The target is a VapC family toxin of a type II toxin-antitoxin system, from Thermoanaerobacterales.

Target sequence: MLYKNYLLDTTAIIEVLRGNKSIKKLIERWLDEGNNIYYSTLSVYEVYSGMREGEEKGVKAFFEGFSCYNLTPPIAEQAGKWTIYYRKKGITISGFDALIGATAYLNKCMLVTANVKLFPMLEETQIYKH

Starting minibinder sequence: MTEEEQRKEELKQIARNLLAQVRKIKESGKFEGITEFMVNALYSRAKFLVKALEEGDDSEEVVRALRRVTRLFFKIAESQ

In silico complex, binder last:
């Protein structure tokens, strides 16, 4: 009865755009089960800034077809607090990863990523490695 | 039939019609790459909505999802 919310990190989105069949079928299965697929405003920036010539139509179609979680002051605050916390432990988290992690955390999403190590602030039960 | 029962039946019929239309364009074989993926995703959503409505779930969340999938379908259909 409870449906899951999945937040795709930038790498998962890029793999879909570039034709990775495994991640595409995974998303189709999640949707067939009634789950929701989200992306972050930050991934919009990263995808657009790194896209290649000829990719814009596909990029636009992807973002129009799924739902976005915006960057908000609470998300930014949480990401900032984690950055300080982990820095004191000798761990540097990139600003984008801290913000994406906070987006998943505060919106109760399962974060979908190839790079679990980048998100030490999330429990293993909040991360789906693709 | 009560007003509630008629509303539920109408929603089911809308979802069934949407699923049939999405299935038709998916099976046309016209799409490739990311557009094919977006059609497949739409099909999965439509299948789920039909199932949910047939099981009696006409919550606001399901109704909003049906409207969104319908809107996305028409965007794709217009590009034909």
């Amino acid at each position: 009865m409870l449906y899951k919310n999945y937040l795709l990190d930038t790498t998962a989105i890029i793999e879909v755009l570039r034709g990775n069949k495994s991640i595409k079928k995974l998303i189709e299965r999640w949707l067939d089960e009634g789950n929701n697929i989200y992306y972050s405003t930050l991934s919009v920036y990263e995808v657009y800034s790194g896209m290649r010539e000829g990719e814009e139509k596909g990029v636009k179609a992807f973002f129009e077809g799924f739902s976005c979680y915006n960057l908000t002051p609470p998300i930014a605050e949480q990401a900032g607090k984690w950055t300080i916390y982990y820095r004191k432990k000798g761990i540097t988290i990139s600003g984008f990863d801290a913000l994406i992690g906070a987006t998943a955390y505060l919106n109760k999403c399962m974060l979908v990523t190839a790079n679990v190590k980048l998100f030490p602030m999330l429990e293993e039960t909040q991360i789906y490695k693709h | 039939m009560t007003e509630e029962e008629q509303r539920k039946e109408e929603l089911k019929q809308i979802a069934r019609n949407l699923l049939a239309q999405v299935r038709k364009i998916k099976e046309s074989g016209k799409f490739e790459g990311i557009t094919e993926f977006m059609v497949n995703a739409l099909y999965s959503r439509a299948k789920f909505l039909v199932k949910a409505l047939e099981e009696g779930d006409d919550s606001e969340e399901v109704v909003r999802a049906l409207r969104r999938v319908t809107r996305l379908f028409f965007k794709i259909a217009e590009s034909q």

All structures and outcomes here are computed rather than measured, so read every effect on binding as a prediction.

## Trial 1: Position 48

Problem: The starting sequence is our working design. Its Phe48, on the second helix, rests against the target's Tyr3, Asp32, Glu33 and Gly34. What happens with methionine in place of Phe48?

Solution: Predicted affinity decreases, and phenylalanine stays. Methionine keeps target Asp32 and Gly34 but loses Tyr3 and Glu33. Binder Ala41 gains contact with target Phe66, while binder Ser44 loses its hydrogen bond to the backbone of target Glu28. A flexible chain probably covers this patch less well than a broad ring.

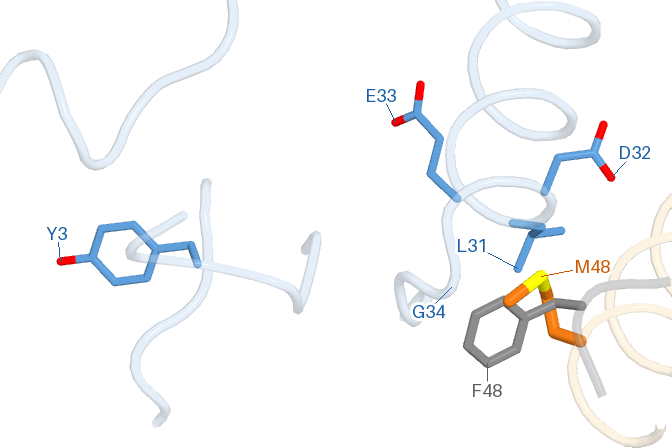
Methionine in place of Phe48 near target Tyr3 and Leu31 through Gly34, with the old side chain gray, the new one orange and the target's residues blue. Here and below, any dashes link polar atoms that lie close in one sampled model; the discussion ignores those that don't recur across predictions.

## Trial 2: Position 14

Problem: The binder's Ile14, on the first helix, makes no lasting contact with the target. Does glutamate in place of Ile14 matter?

Solution: Predicted affinity is essentially unchanged, and isoleucine stays. Glutamate finds no partner either, which probably explains the indifference.

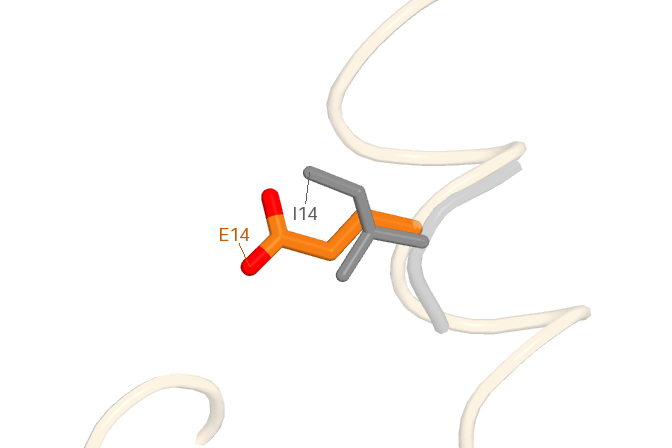
Glutamate in place of Ile14, with no target residue near enough to draw.

## Trial 3: Positions 38, 45, 48 and 68

Problem: This trial puts serine in place of Met38, phenylalanine in place of Arg45, leucine in place of Phe48 and leucine in place of Arg68. Met38 touches target Phe62, Gly65 and Phe66, and Arg45 touches target Leu31 and Phe66. Arg45 and Arg68 hydrogen-bond to the target backbone at Gly65 and Phe66, respectively, while Phe48 covers the Tyr3 patch. How does the combination fare?

Solution: It is strongly disfavored by the calculation and is dropped. No reliable complex emerges. Losing nonpolar bulk and hydrogen-bond donors together may be responsible, but this trial cannot apportion the blame.

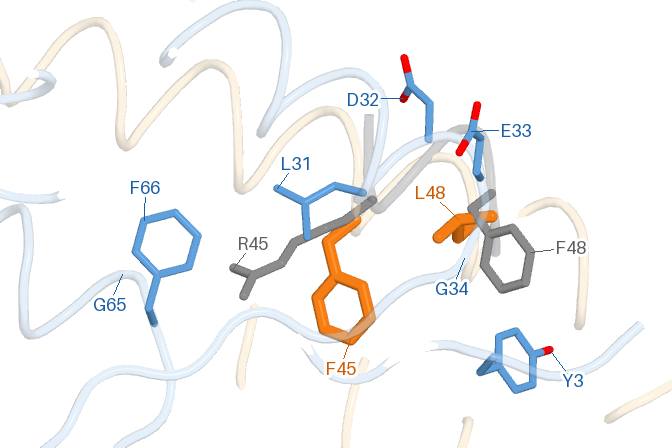
Leucine in place of Phe48 and phenylalanine in place of Arg45, near target Tyr3, Leu31, Asp32, Gly65 and Phe66.

## Trial 4: Position 75

Problem: On the binder's third helix, Lys75 forms a salt bridge with target Glu64. What does arginine in place of Lys75 do?

Solution: The calculation is about neutral, so lysine remains. Arginine only grazes Glu64, suggesting that a positive charge nearby serves about as well as a firm salt bridge.

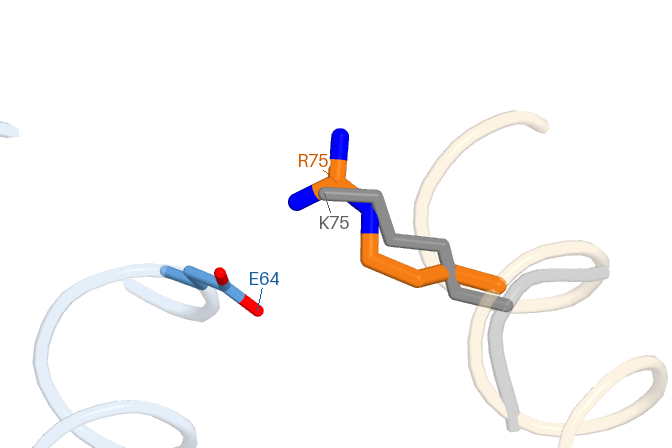
Arginine in place of Lys75, beside target Glu64.

## Trial 5: Positions 34, 48, 68 and 72

Problem: The binder's Ile34 lies against target Val16, Leu17 and Gly58, and its Leu72 against target Gly65. Phe48 covers the target's Tyr3 patch, and Arg68 bonds to its Phe66 backbone. What follows from leucine in place of Ile34, tyrosine in place of Phe48, glycine in place of Arg68 and alanine in place of Leu72?

Solution: The set is predicted to weaken binding greatly and is discarded. The binder has no dependable placement. Glycine may loosen the third helix and alanine may leave a gap, but neither edit is isolated.

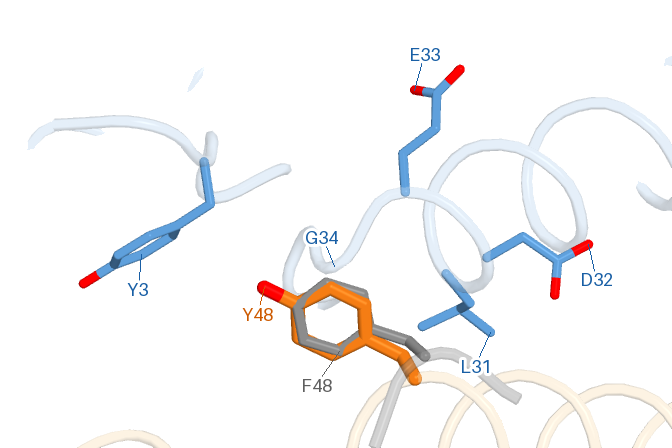
Tyrosine in place of Phe48, near target Tyr3 and Leu31 through Gly34.

## Trial 6: Position 37

Problem: The second helix sets Phe37 among the target's Val16, Lys24, Ile27, Phe62 and Phe66, a largely nonpolar pocket. How does methionine in place of Phe37 compare?

Solution: Predicted affinity decreases sharply, so Phe37 stays. The complex can no longer be modeled with confidence. The pocket probably depends on a large, rigid ring that can pack against the target's own phenylalanines.

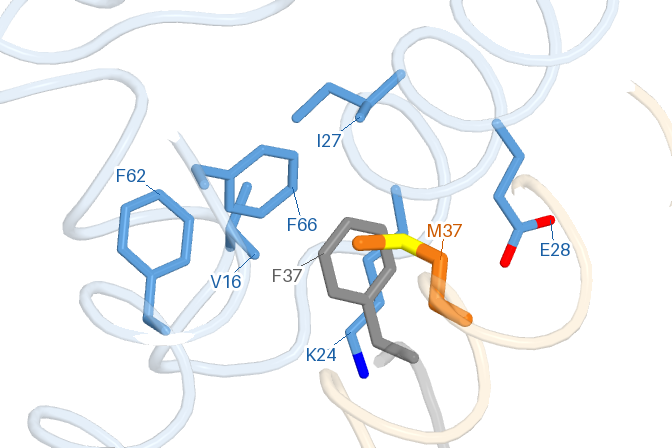
Methionine in place of Phe37, among target Val16, Lys24, Ile27, Glu28, Phe62 and Phe66.

## Trial 7: Position 75

Problem: The binder's Lys75 pairs with target Glu64. What is the effect of valine in place of Lys75?

Solution: This edit is expected to reduce affinity and is not kept. Valine has no lasting target contact. Since arginine is tolerated, length and positive charge probably help here, although valine's poorer fit to helices could also contribute.

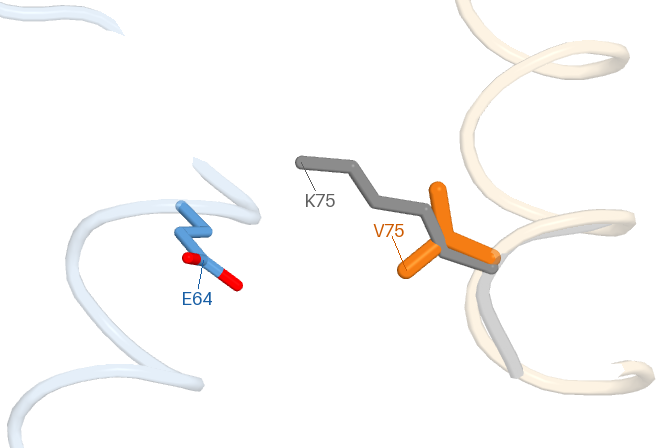
Valine in place of Lys75, with target Glu64.

## Trial 8: Position 37

Problem: The binder's Phe37 sits between target Val16, Lys24, Ile27, Phe62 and Phe66. What about leucine in place of Phe37?

Solution: Leucine is computed to be highly unfavorable and is rejected. As with methionine, no trustworthy binding arrangement appears. Being nonpolar is apparently not enough without the ring's size and flat shape.

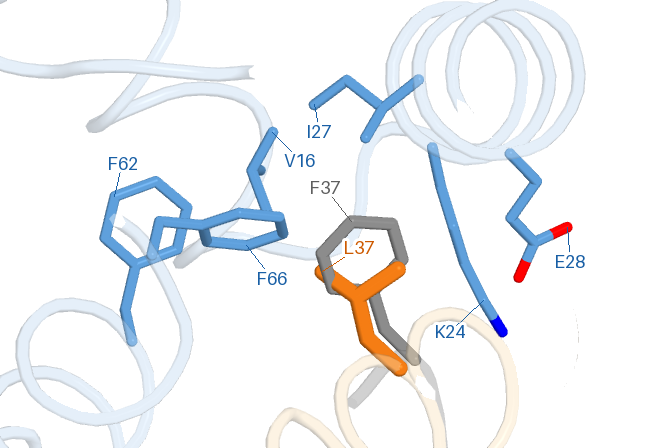
Leucine in place of Phe37, among target Val16, Lys24, Ile27, Glu28, Phe62 and Phe66.

## Trial 9: Position 37

Problem: Consider serine in place of Phe37, the binder residue that meets target Val16, Ile27 and their neighbors. How does the design respond?

Solution: Predicted affinity decreases steeply, and the working design stands. The binder's position becomes uncertain. Small, polar serine would presumably leave most of the pocket empty.

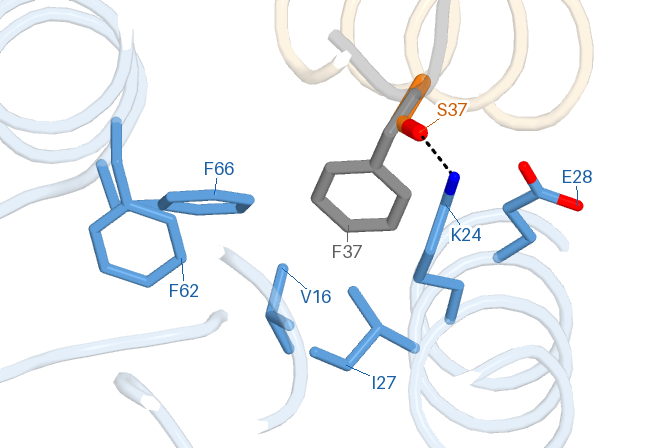
Serine in place of Phe37, among target Val16, Lys24, Ile27, Glu28, Phe62 and Phe66.

## Trial 10: Positions 34, 37, 47 and 68

Problem: The binder's Ile34 and Phe37 both touch target Val16, its Lys47 forms a salt bridge with target Asp32, and its Arg68 bonds to the target's Phe66 backbone. What comes of leucine in place of Ile34, leucine in place of Phe37, glycine in place of Lys47 and tyrosine in place of Arg68?

Solution: The calculation strongly disfavors the combination, which is set aside without a credible complex. Leucine at position 37 has this effect by itself, so we learn little about the other edits.

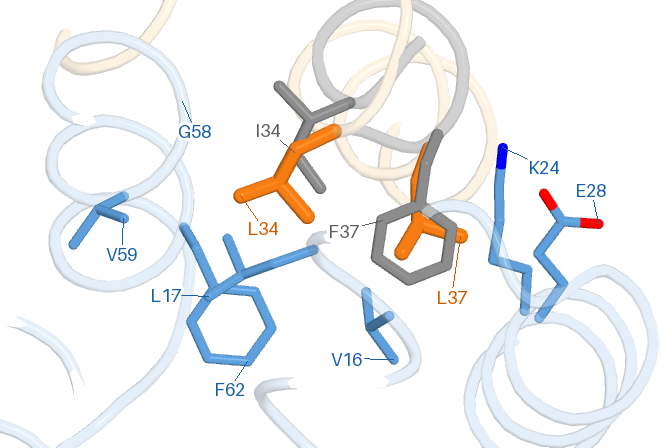
Leucine in place of both Phe37 and Ile34, near target Val16, Leu17, Lys24, Gly58 and Phe62.

## Trial 11: Position 61

Problem: Glu61, on the binder's third helix, only brushes target Asn36. What does histidine in place of Glu61 do?

Solution: Predicted affinity increases, and His61 joins the working design. It packs against target Tyr3 and hydrogen-bonds to the backbone of target Gly34. The binder's Asp57 also gains a hydrogen bond to Tyr3. Histidine probably suits this spot because one ring offers both a flat face and hydrogen-bonding nitrogens.

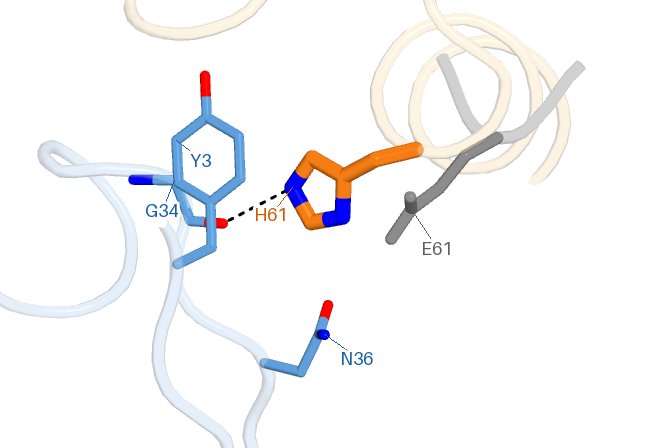
Histidine in place of Glu61, near target Tyr3, Gly34 and Asn36.

## Trial 12: Position 57

Problem: Asp57, in a binder loop, now hydrogen-bonds to target Tyr3. How does glutamate in place of Asp57 fare?

Solution: Predicted affinity holds about level, and aspartate stays. Glutamate keeps the bond and adds packing against Tyr3. Either carboxylate seems adequate, and the longer chain's flexibility may offset its extra contact.

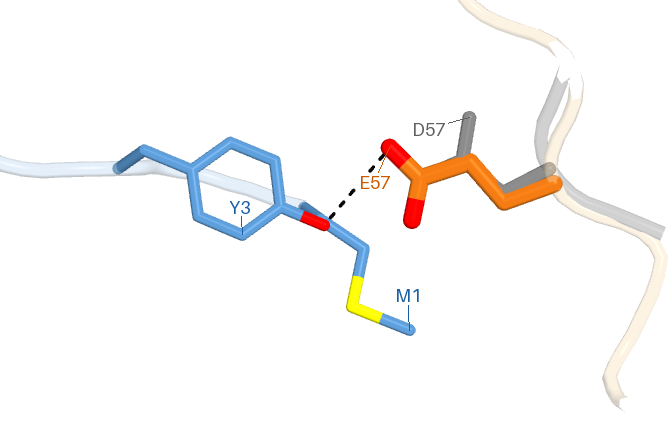
Glutamate in place of Asp57, near target Met1 and Tyr3.

## Trial 13: Positions 37, 45, 68 and 72

Problem: This trial combines glutamine in place of Phe37, methionine in place of Arg45, phenylalanine in place of Arg68 and isoleucine in place of Leu72. Phe37 occupies the target's Val16 pocket, the arginines bond to its Gly65 and Phe66 backbone, and Leu72 touches its Gly65. What is the result?

Solution: These edits are expected to reduce affinity severely and are not adopted. No convincing complex forms in the model. Losing Phe37 is a likely cause given the earlier single edits, though glutamine is not tested alone.

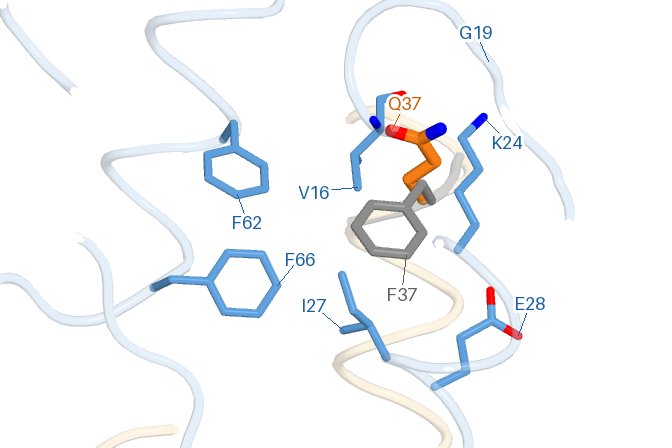
Glutamine in place of Phe37, laid onto the earlier design's pose near target Val16, Lys24, Ile27, Phe62 and Phe66.

## Trial 14: Position 34

Problem: On the binder's second helix, Ile34 contacts target Val16, Leu17 and Gly58. What changes with methionine in place of Ile34?

Solution: The calculation shows no clear preference, so isoleucine remains. Methionine keeps those partners and reaches target Phe62, while binder Met38 picks up target Ala61. The added contacts bring no evident gain, suggesting that either nonpolar chain covers this patch adequately.

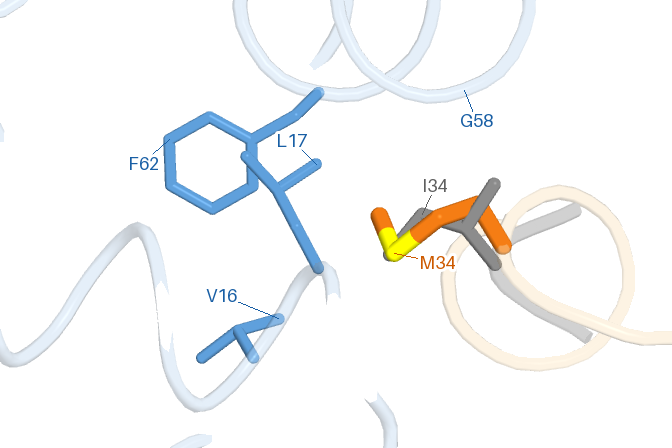
Methionine in place of Ile34, near target Val16, Leu17, Gly58 and Phe62.

## Trial 15: Position 6

Problem: Gln6, early in the binder's first helix, has no persistent target partner. Does arginine in place of Gln6 alter the prediction?

Solution: Expected affinity hardly moves, and glutamine stays. Arginine also makes no lasting contact, so its charge is probably too distant to matter.

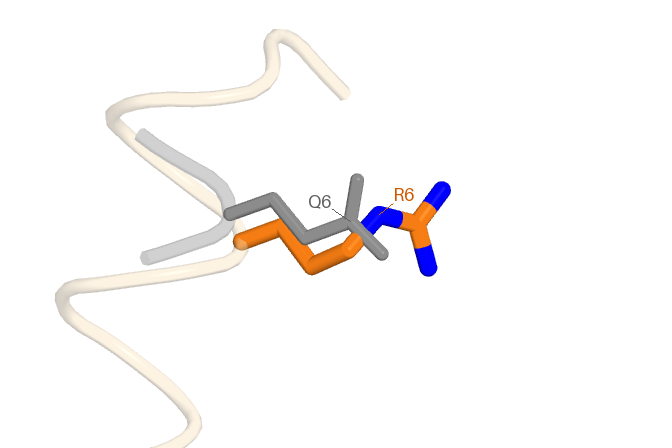
Arginine in place of Gln6, with no target residue close enough to show.

## Trial 16: Position 17

Problem: The binder's Asn17, also on the first helix, does not engage the target. What of glutamate in place of Asn17?

Solution: The edit is computed to be roughly neutral and is not carried forward. Glutamate stays clear of the target too, consistent with this helix lying outside the interface.

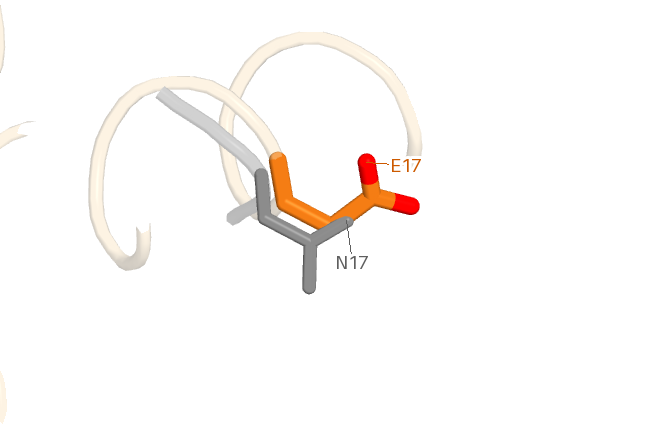
Glutamate in place of Asn17, with no target residue within drawing range.

## Trial 17: Positions 35, 45, 47 and 51

Problem: The binder's second helix receives tyrosine in place of Thr35, glutamine in place of Arg45, arginine in place of Lys47 and arginine in place of Lys51. Thr35 and Lys51 have no steady partners. Arg45 touches target Leu31 and Phe66 and bonds to the Gly65 backbone, while Lys47 pairs with target Asp32. How does this set fare?

Solution: It is predicted to strengthen binding, and all four edits enter the working design. Tyr35 packs against target Ala61 and hydrogen-bonds to the target's Gly58 backbone. Arg47 preserves the salt bridge to Asp32, and Arg51 engages both that residue's carboxylate and its backbone. Gln45 keeps only Leu31, and binder Arg68 loses its bond to target Phe66. The new contacts plausibly outweigh the losses, but no single edit can be credited.

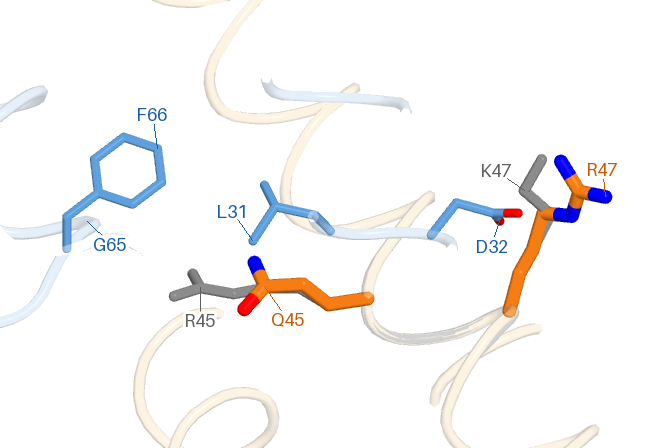
Glutamine in place of Arg45 and arginine in place of Lys47, near target Leu31, Asp32, Gly65 and Phe66.

## Trial 18: Position 48

Problem: The binder's Phe48 still spans target Tyr3, Asp32, Glu33 and Gly34. What happens with valine in place of Phe48?

Solution: Predicted affinity decreases greatly, so Phe48 stays. Valine reaches only Asp32 and Gly34. Binder Arg51 loses its salt bridge, and binder Asp57 its bond to Tyr3. Binder Ser44 trades the target's Glu28 backbone for Asp32, and binder Ala41 meets target Phe66. The ring probably helps position its neighbors as well as covering the patch.

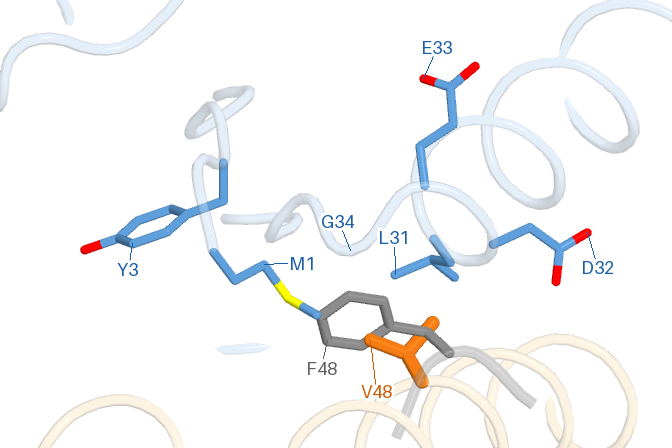
Valine in place of Phe48, near target Met1, Tyr3 and Leu31 through Gly34.

## Trial 19: Position 48

Problem: Starting again from Phe48, which contacts target Tyr3 and Asp32 through Gly34, how does leucine in place of Phe48 compare?

Solution: Leucine is strongly disfavored by the calculation and is not kept. It touches only Gly34, and binder Arg51 loses both links to target Asp32. Binder Ser44 and Ala41 shift partners as with valine, and binder Asn40 gains a hydrogen bond to target Glu28. Methionine, valine and leucine all lose Tyr3 and Glu33, suggesting that this surface needs a ring's breadth.

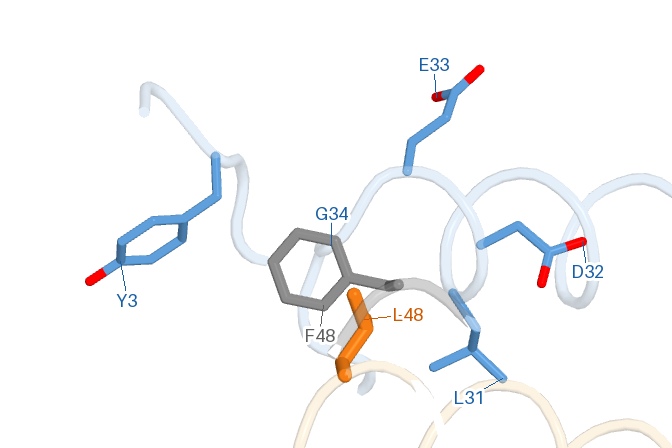
Leucine in place of Phe48, near target Tyr3 and Leu31 through Gly34.

## What the predictions favor

The best design is that of trial 17, carrying Tyr35, Gln45, Arg47, Arg51 and His61. Its interface is modeled with confidence, and the calculation strongly favors it over the start.

Final sequence: MTEEEQRKEELKQIARNLLAQVRKIKESGKFEGIYEFMVNALYSQARFLVRALEEGDDSEHVVRALRRVTRLFFKIAESQ

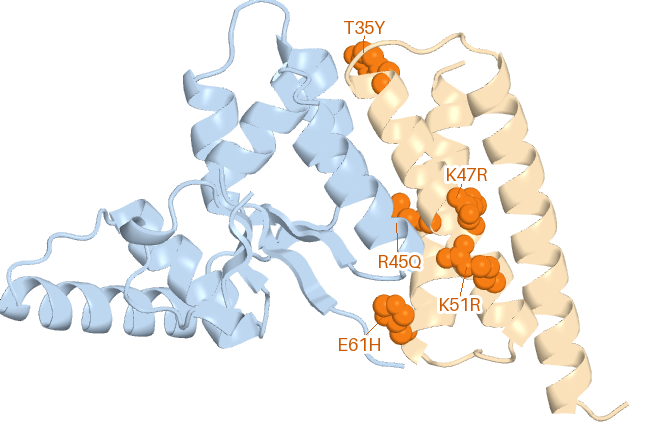
The whole final complex, with the target pale blue, the binder pale orange and side chains that differ from the start as orange spheres.

The predictions favor a second helix anchored by two aromatic rings: Phe37 in the pocket of target Val16, Ile27, Phe62 and Phe66, and Phe48 across target Tyr3 and Asp32 through Gly34. Nonpolar binder residues add packing, with isoleucine or methionine at position 34, Met38 against target Phe62, and Leu72 against target Gly65.

Around these anchors, the calculation favors binder His61 beside target Tyr3 and Gly34, accepts either acidic residue at position 57, and prefers lysine or arginine to valine at position 75. Binder Tyr35 near target Gly58, Gln45 against Leu31, and Arg47 and Arg51 facing Asp32 are supported only as a group.

The edits tried on the first helix make little predicted difference. Above all, the predictions argue against smaller, nonaromatic side chains at binder positions 37 and 48, even nonpolar ones.